# Swapping residues in a nanobody against protein-N(pi)-phosphohistidine--D-fructose phosphotransferase

Target sequence (possibly a single domain): MNSSLPLNNLEYMMNIVGITACTAGIAHTYIAKEKLIQAALSLGHSIKVETQGSIGVDDKLSPEDIANADIVILATDIGIGGLERFKNKHVVEVPIATVVKSPKSLIQKIQEKMQK

Starting nanobody, numbered sequentially like the target: QVQLQESGGGLVAAGGSLRLSCAASGNTDSISATGWYRQAPGKERELVASISSRGSTYYADSVKGRFTISRDNAKNTVYLAMASLKPEDTAVYYCAANVWNDGNIRRYLLGGVDYWGQGTQVTVSS

Modelled complex:
């Protein structure tokens, strides 16, 4: 084992995928994405986040990303259809404001609920 | 506590249409998602369609394009419009709801169910 790397929490690691989408503007969508990523990484999880906005889709999730995911986080201010990509996955919806304000608390609550 | 009451099941010929209703009562503000499962004889219960309190929808591949889920918030009722019915759609259909509403976190039915209805039989004759 490589003892030079701190903070390995493999027992509780989740593979997270997310979507951020907001009608308020592209900057708000990217702020939420960055907040979610930083929080997930700080808690020892892996994460990939797709953004959707008026300029199109950025960092689109691959089928492999989705297949490996333990949880899907939809951080959107609009309802979306087409959840077929996430069949058999735990999917949660949150307002983008919650991700911006309390991203670590959000992920910790999700992790707690996943453990049952 | 949440109570769910299904209605609208019955016998229908193949190719026909039917609309199921699920009326919710009790602590309905806590519901994060409502949807429909079905269980055919000898099979496990499977998720057919769901709709979140924010309006996002899921459909199983076997019903996509034929079934439509919708919500009437004023009546606390979720509907499943079923069209182009096939004999393999024959099952007991259960309304299901999640109340995993922990602050602003709202879980879809894709990973589990908190409350079940009693079920309504749908029989599609060939």
């Amino acid at each position: 084992m490589n003892s030079s790397l701190p903070l390995n929490n493999l027992e509780y690691m989740m593979n997270i995928v997310g979507i951020t989408a907001c009608t308020a503007g592209i900057a708000h969508t990217y702020i939420a994405k960055e907040k979610l990523i930083q929080a997930a990484l700080s808690l020892g999880h892996s994460i990939k986040v797709e953004t959707q906005g008026s300029i199109g889709v950025d960092d689109k999730l691959s089928p492999e990303d989705i297949a490996n995911a333990d949880i899907v986080i939809l951080a959107t201010d609009i309802g979306i259809g087409g959840l077929e990509r996430f069949k058999n996955k735990h999917v949660v919806e949150v307002p983008i404001a919650t991700v911006v304000k309390s991203p670590k608390s959000l992920i910790q609550k999700i992790q707690e609920k996943m453990q049952k | 506590q949440v109570q769910l009451q299904e209605s609208g099941g019955g016998l229908v010929a193949a190719g026909g249409s039917l609309r199921l209703s699920c009326a919710a009562s009790g602590n309905t503000d806590s519901i994060s998602a409502t949807g429909w499962y079905r269980q055919a004889p000898g099979k496990e219960r499977e998720l057919v369609a769901s709709i979140s309190s924010r309006g996002s929808t899921y459909y199983a591949d076997s019903v996509k394009g034929r079934f439509t889920i919708s919500r009437d918030n004023a009546k606390n009722t979720v509907y499943l419009a079923m069209a182009s019915l096939k004999p393999e759609d024959t099952a007991v259909y259960y309304c299901a709801a999640n109340v995993w509403n922990d602050g602003n976190i709202r879980r879809y039915l894709l990973g589990g169910v908190d409350y079940w209805g009693q079920g309504t039989q749908v029989t599609v004759s060939s």

All structures and outcomes came from comparing computer predictions, and none was measured.

## Trial 1: S52A

S52A, in CDR2, was predicted to be harmful. The swap removed a hydroxyl group, but neither version could be placed reliably on the target, so contacts could not explain the result. The starting design remained the parent.

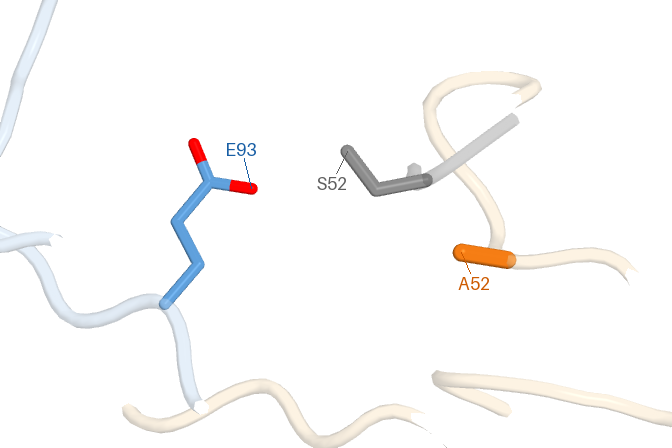
S52A near target E93, with the old side chain gray, the new one orange and the target blue. Here and below, any dashes link polar atoms that lie close in one sampled model; the text goes by what most predictions agree on, which may be fewer bonds.

## Trial 2: R107I+G112N+V113Y

With R107I+G112N+V113Y in CDR3, the modelled interaction got much stronger. A well-defined pose emerged, with I107 resting against target V92, while N112 and Y113 made no lasting contact. Nonpolar isoleucine plausibly suited a valine neighbour better than charged arginine did, although no swap was tested alone. This design became the parent.

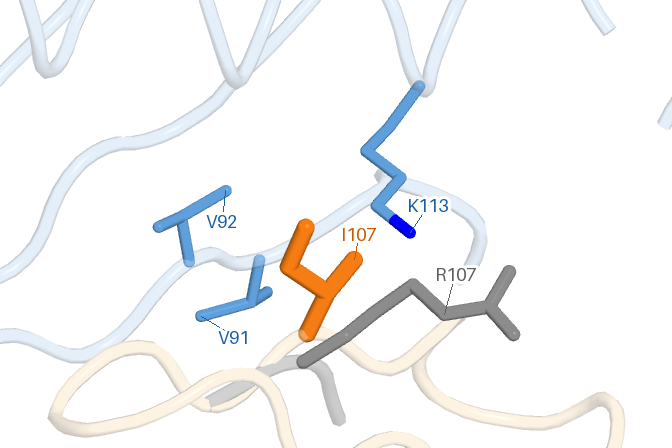
R107I with target V91, V92 and K113.

## Trial 3: Y108A

The CDR3 swap Y108A was predicted to be very harmful and was dropped. Tyrosine had lain against target V91 and E93 and hydrogen-bonded to E93. Alanine kept only the backbone hydrogen bond to target V91, and binder S56 lost its hold on target I80 and L83. New contacts elsewhere did not compensate, suggesting that the tyrosine side chain helped seat both loops.

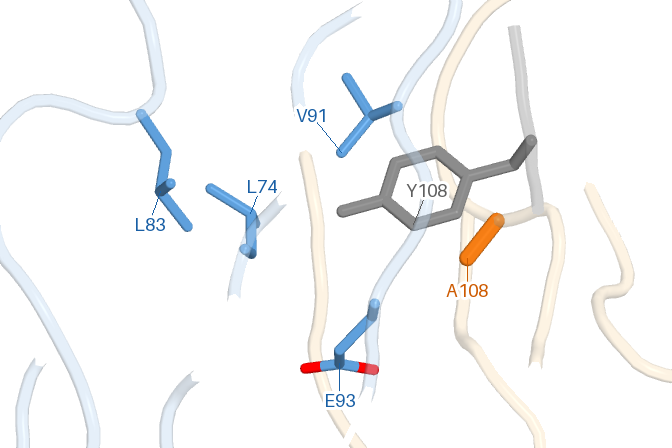
Y108A with target L74, L83, V91 and E93.

## Trial 4: N98D

N98D, in CDR3, made the modelled interaction much weaker, so the parent stayed. Replacing an amide with a negative charge left no reliable pose. Since N98 had made no consistent contact with the target, the contacts offered no explanation.

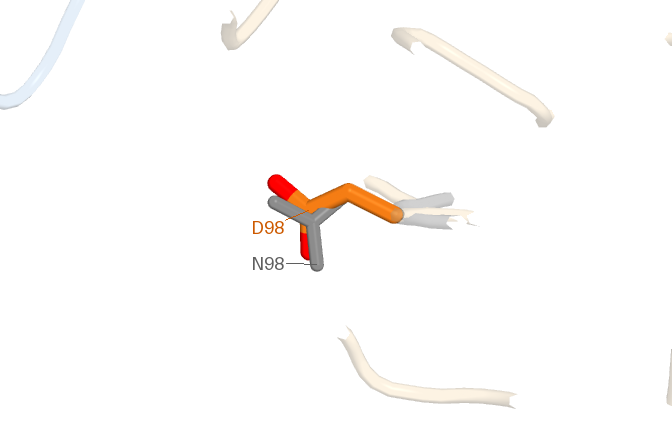
N98D laid onto the parent's pose, with no target residue close enough to draw.

## Trial 5: S52K

S52K was predicted to be strongly harmful and was not kept. In the parent, this CDR2 serine hydrogen-bonded to target E93. Lysine might seem a natural partner for glutamate, yet the variant had no dependable pose. Its long side chain may not have fitted where a short hydroxyl did.

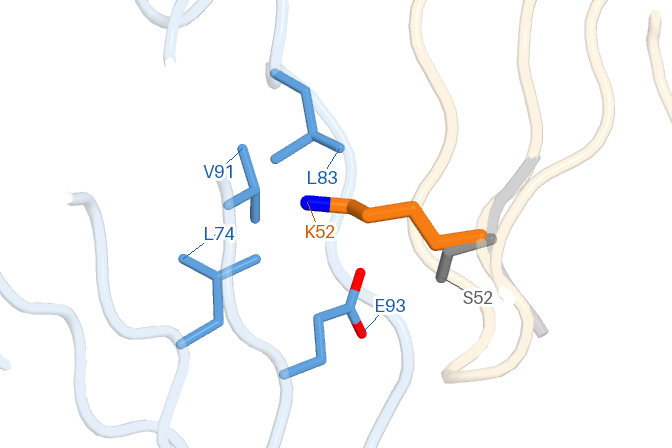
S52K laid onto the parent's pose, with target L74, L83, V91 and E93.

## Trial 6: S56N+N104G+Y108W

The modelled interaction got far weaker with S56N+N104G+Y108W, leaving the parent unchanged. In CDR2, S56 had nestled against target I80 and L83, hydrogen-bonding to the I80 backbone and to target E93. In CDR3, N104 had touched target P95, and Y108 had engaged target V91 and E93. The variant could not be placed reliably, and any of the swaps could have been responsible.

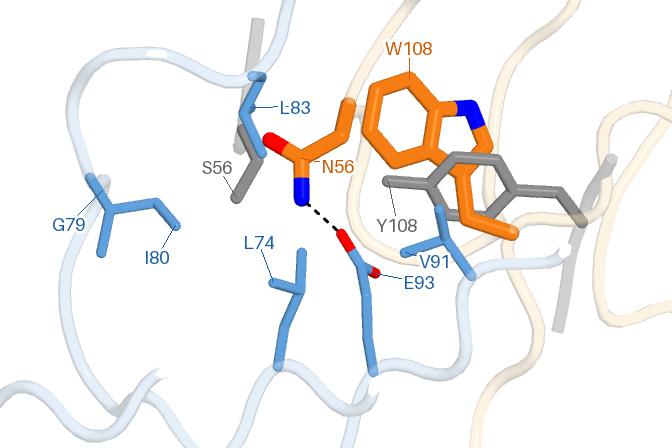
Y108W and S56N with target L74, G79, I80, L83, V91 and E93.

## Trial 7: R106H

R106H, in CDR3, was predicted to be helpful and entered the parent. Arginine and histidine made the same backbone-to-backbone hydrogen bond with target E93, a bond that does not require a particular side chain. The unchanged contact left the gain unexplained.

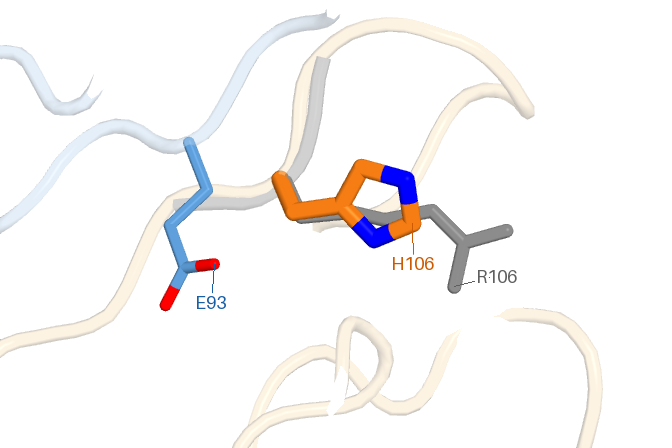
R106H with target E93.

## Trial 8: Y58W+Y108K

Y58W+Y108K weakened the modelled interaction greatly and was discarded. In CDR2, Y58 had rested on target L83, E84 and K87, while Y108 had covered target V91 and E93. No clear pose survived. The bulkier ring at 58, the missing ring at 108, or both may have disturbed the fit.

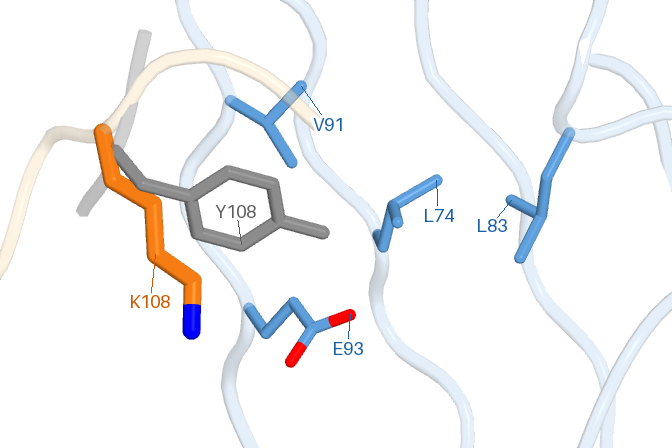
Y108K with target L74, L83, V91 and E93.

## Trial 9: Y108Q

Y108Q was predicted to be very harmful, and the parent kept its tyrosine. Glutamine preserved the backbone bond to target V91 but lost the side-chain packing and the hydrogen bond to target E93. The salt bridge from binder D102 to target K109 also disappeared. A polar tip apparently could not stand in for a hydroxyl carried on a flat, rigid ring.

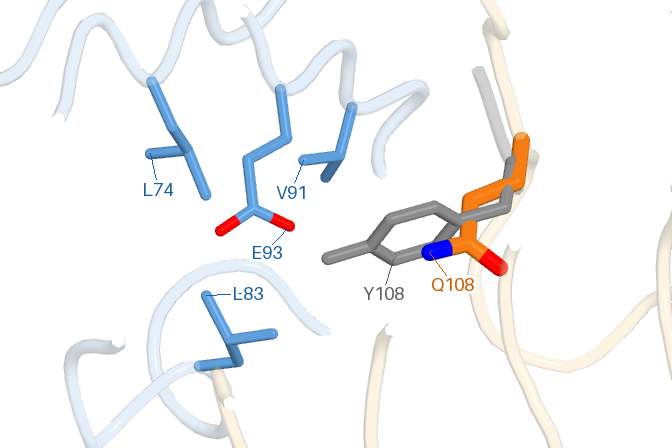
Y108Q with target L74, L83, V91 and E93.

## Trial 10: I107P

After I107P in CDR3, the modelled interaction was much weaker, and the swap was dropped. Isoleucine had touched target V92 and K113, whereas proline reached only V92. The nanobody shifted, and its T57 lost backbone hydrogen bonds to target I80 and G82. Proline restricts backbone shape, which probably strained a segment running alongside a target strand.

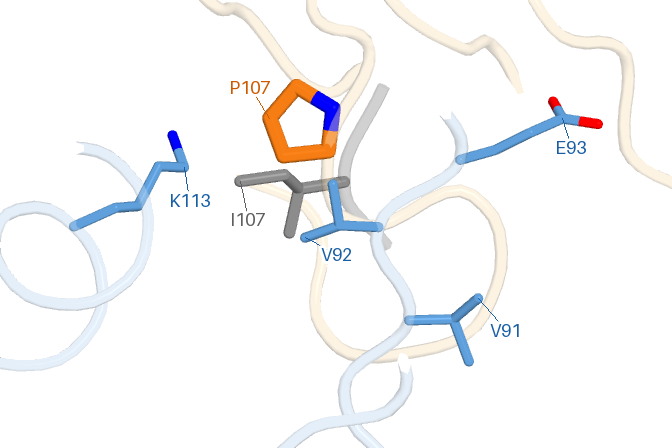
I107P with target V91, V92, E93 and K113.

## Trial 11: N98D+D114E

The CDR3 pair N98D+D114E made the modelled interaction stronger and was carried forward. Neither position contacted the target consistently, before or after, but binder N112 gained a hydrogen bond to target N88, hinting at an indirect effect on loop shape. N98D alone had been predicted to be very harmful. The parent had since acquired H106, however, so the reversal could not be credited to D114E alone.

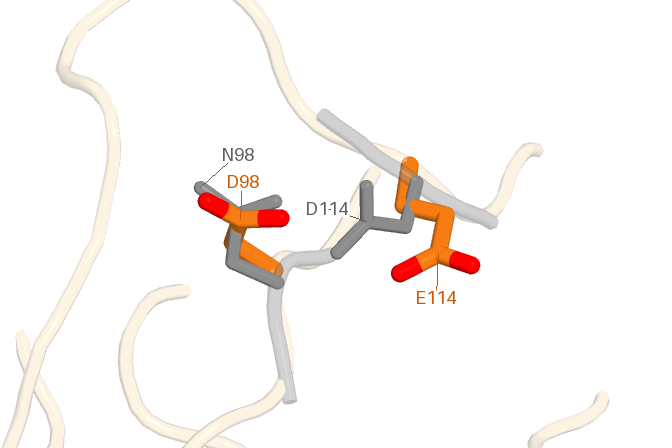
N98D and D114E, with no target residue close enough to draw.

## Trial 12: G55N+D102Y+I105L

G55N+D102Y+I105L was predicted to be harmful, so the parent stood. Position 55 in CDR2 only grazed target G79 and I80 either way. In CDR3, D102Y traded a salt bridge with target K109 for packing against target K113, and I105L kept contact with target K109 but lost L106. Binder N104 also let go of target T98. A poorer fit to these helical residues was a plausible cause, though no swap was isolated.

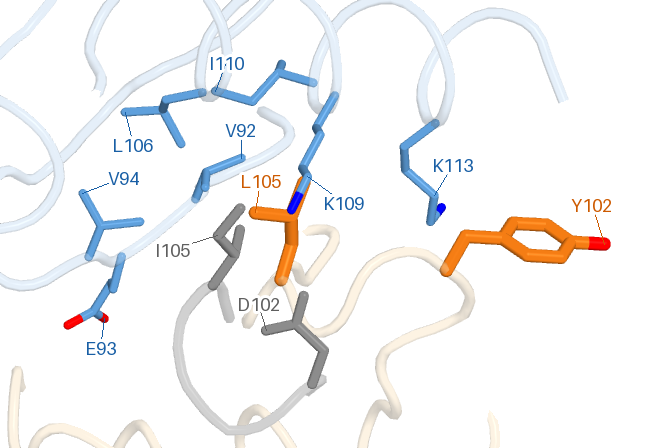
I105L and D102Y with target V92, E93, V94, L106, K109, I110 and K113.

## Trial 13: S52Y+S56T+Y58W

With S52Y+S56T+Y58W in CDR2, the modelled interaction became far weaker, and the variant was set aside. Both serines had hydrogen-bonded to target E93, but their replacements found no stable partner. W58 merely brushed target K87. The pose moved, and binder R54 lost its contacts with target T76, E93 and P95. Every swap added bulk, suggesting that this loop had little spare room.

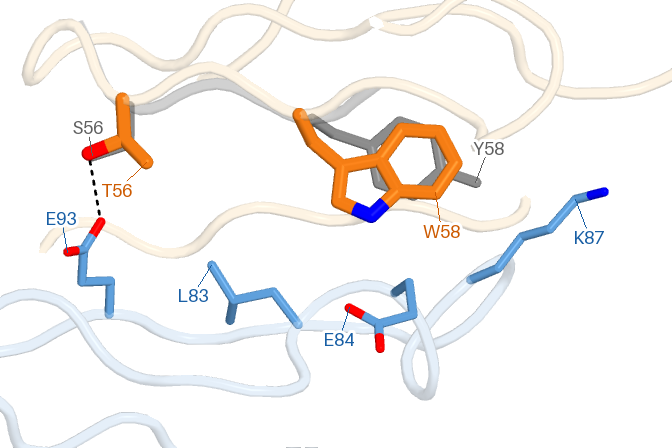
S56T and Y58W with target L83, E84, K87 and E93, the parent laid onto the variant's pose.

## Trial 14: D102K+Y108W

D102K+Y108W was predicted to be highly harmful and was not adopted. Reversing the charge at 102 removed the salt bridge with target K109 and may have introduced repulsion. W108 only skimmed target H90 and V91, without tyrosine's hydrogen bonds, and binder N112 lost its bond to target N88. Either swap could have contributed.

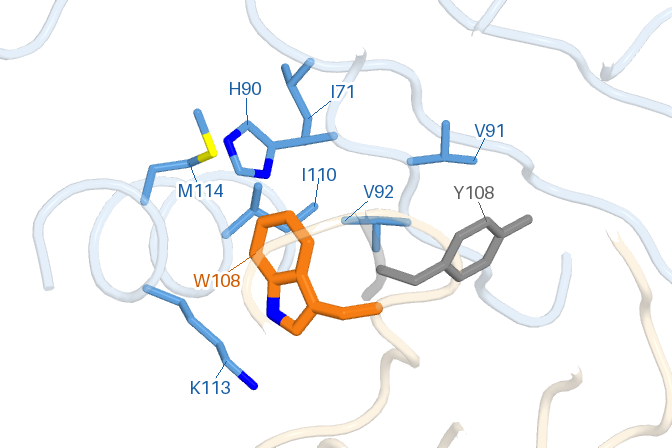
Y108W with target I71, H90, V91, V92, I110, K113 and M114.

## Trial 15: R54S+Y108W

R54S+Y108W left the modelled interaction much weaker, so the parent was retained. In CDR2, R54 had hydrogen-bonded to the backbone of target T76 and leaned on target E93 and P95; serine offered only a hydrogen bond to E93. W108 kept tyrosine's packing and backbone bond but lacked its hydrogen bond to target E93. The loss of arginine's reach, tyrosine's hydroxyl or both probably mattered.

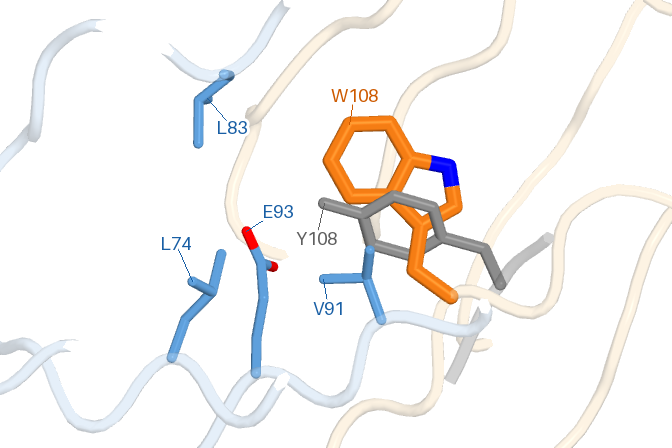
Y108W with target L74, L83, V91 and E93.

## The resulting design and the target's preferences

The best design came from trial 11. It carried N98D+R106H+R107I+G112N+V113Y+D114E and had a confidently predicted interface, with a far stronger modelled interaction than the start.

Final sequence: QVQLQESGGGLVAAGGSLRLSCAASGNTDSISATGWYRQAPGKERELVASISSRGSTYYADSVKGRFTISRDNAKNTVYLAMASLKPEDTAVYYCAADVWNDGNIHIYLLGNYEYWGQGTQVTVSS

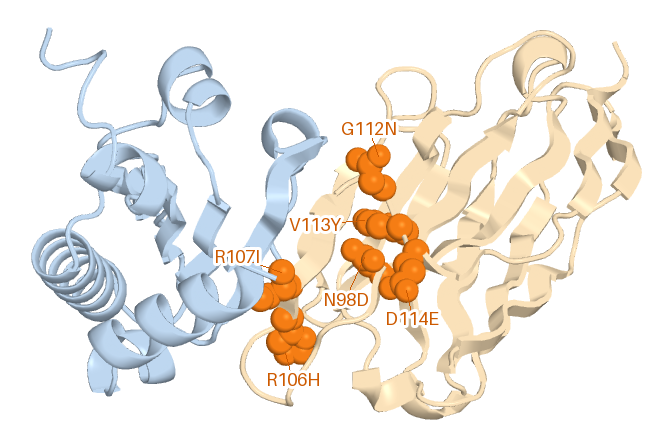
The final complex, with the target pale blue, the binder pale orange and side chains that differ from the start as orange spheres.

The predictions favored a CDR3 that paired its backbone with the target's: H106 with target E93, Y108 with target V91, and L110 with target N88 and K89. Nonpolar side chains accompanied this pairing, with I105 on target L106, I107 on target V92 and L110 on target L83 and F86. Acidic D102 met target K109. The clearest preference was for tyrosine at 108, which supplied both a ring and a hydroxyl.

In CDR2, the favored design offered small hydroxyls, S52 and S56, to target E93. Long R54 reached target T76, the T57 backbone bonded to target I80, G82 and L83, and aromatic Y58 covered target L83, E84 and K87. Framework K64 added a salt bridge to target E84.

The predictions disfavored replacing Y108, proline at 107 and lysine at 52. On the less direct evidence of combined swaps, they also disfavored enlarging S56 or Y58, shortening R54 and giving up the negative charge at 102.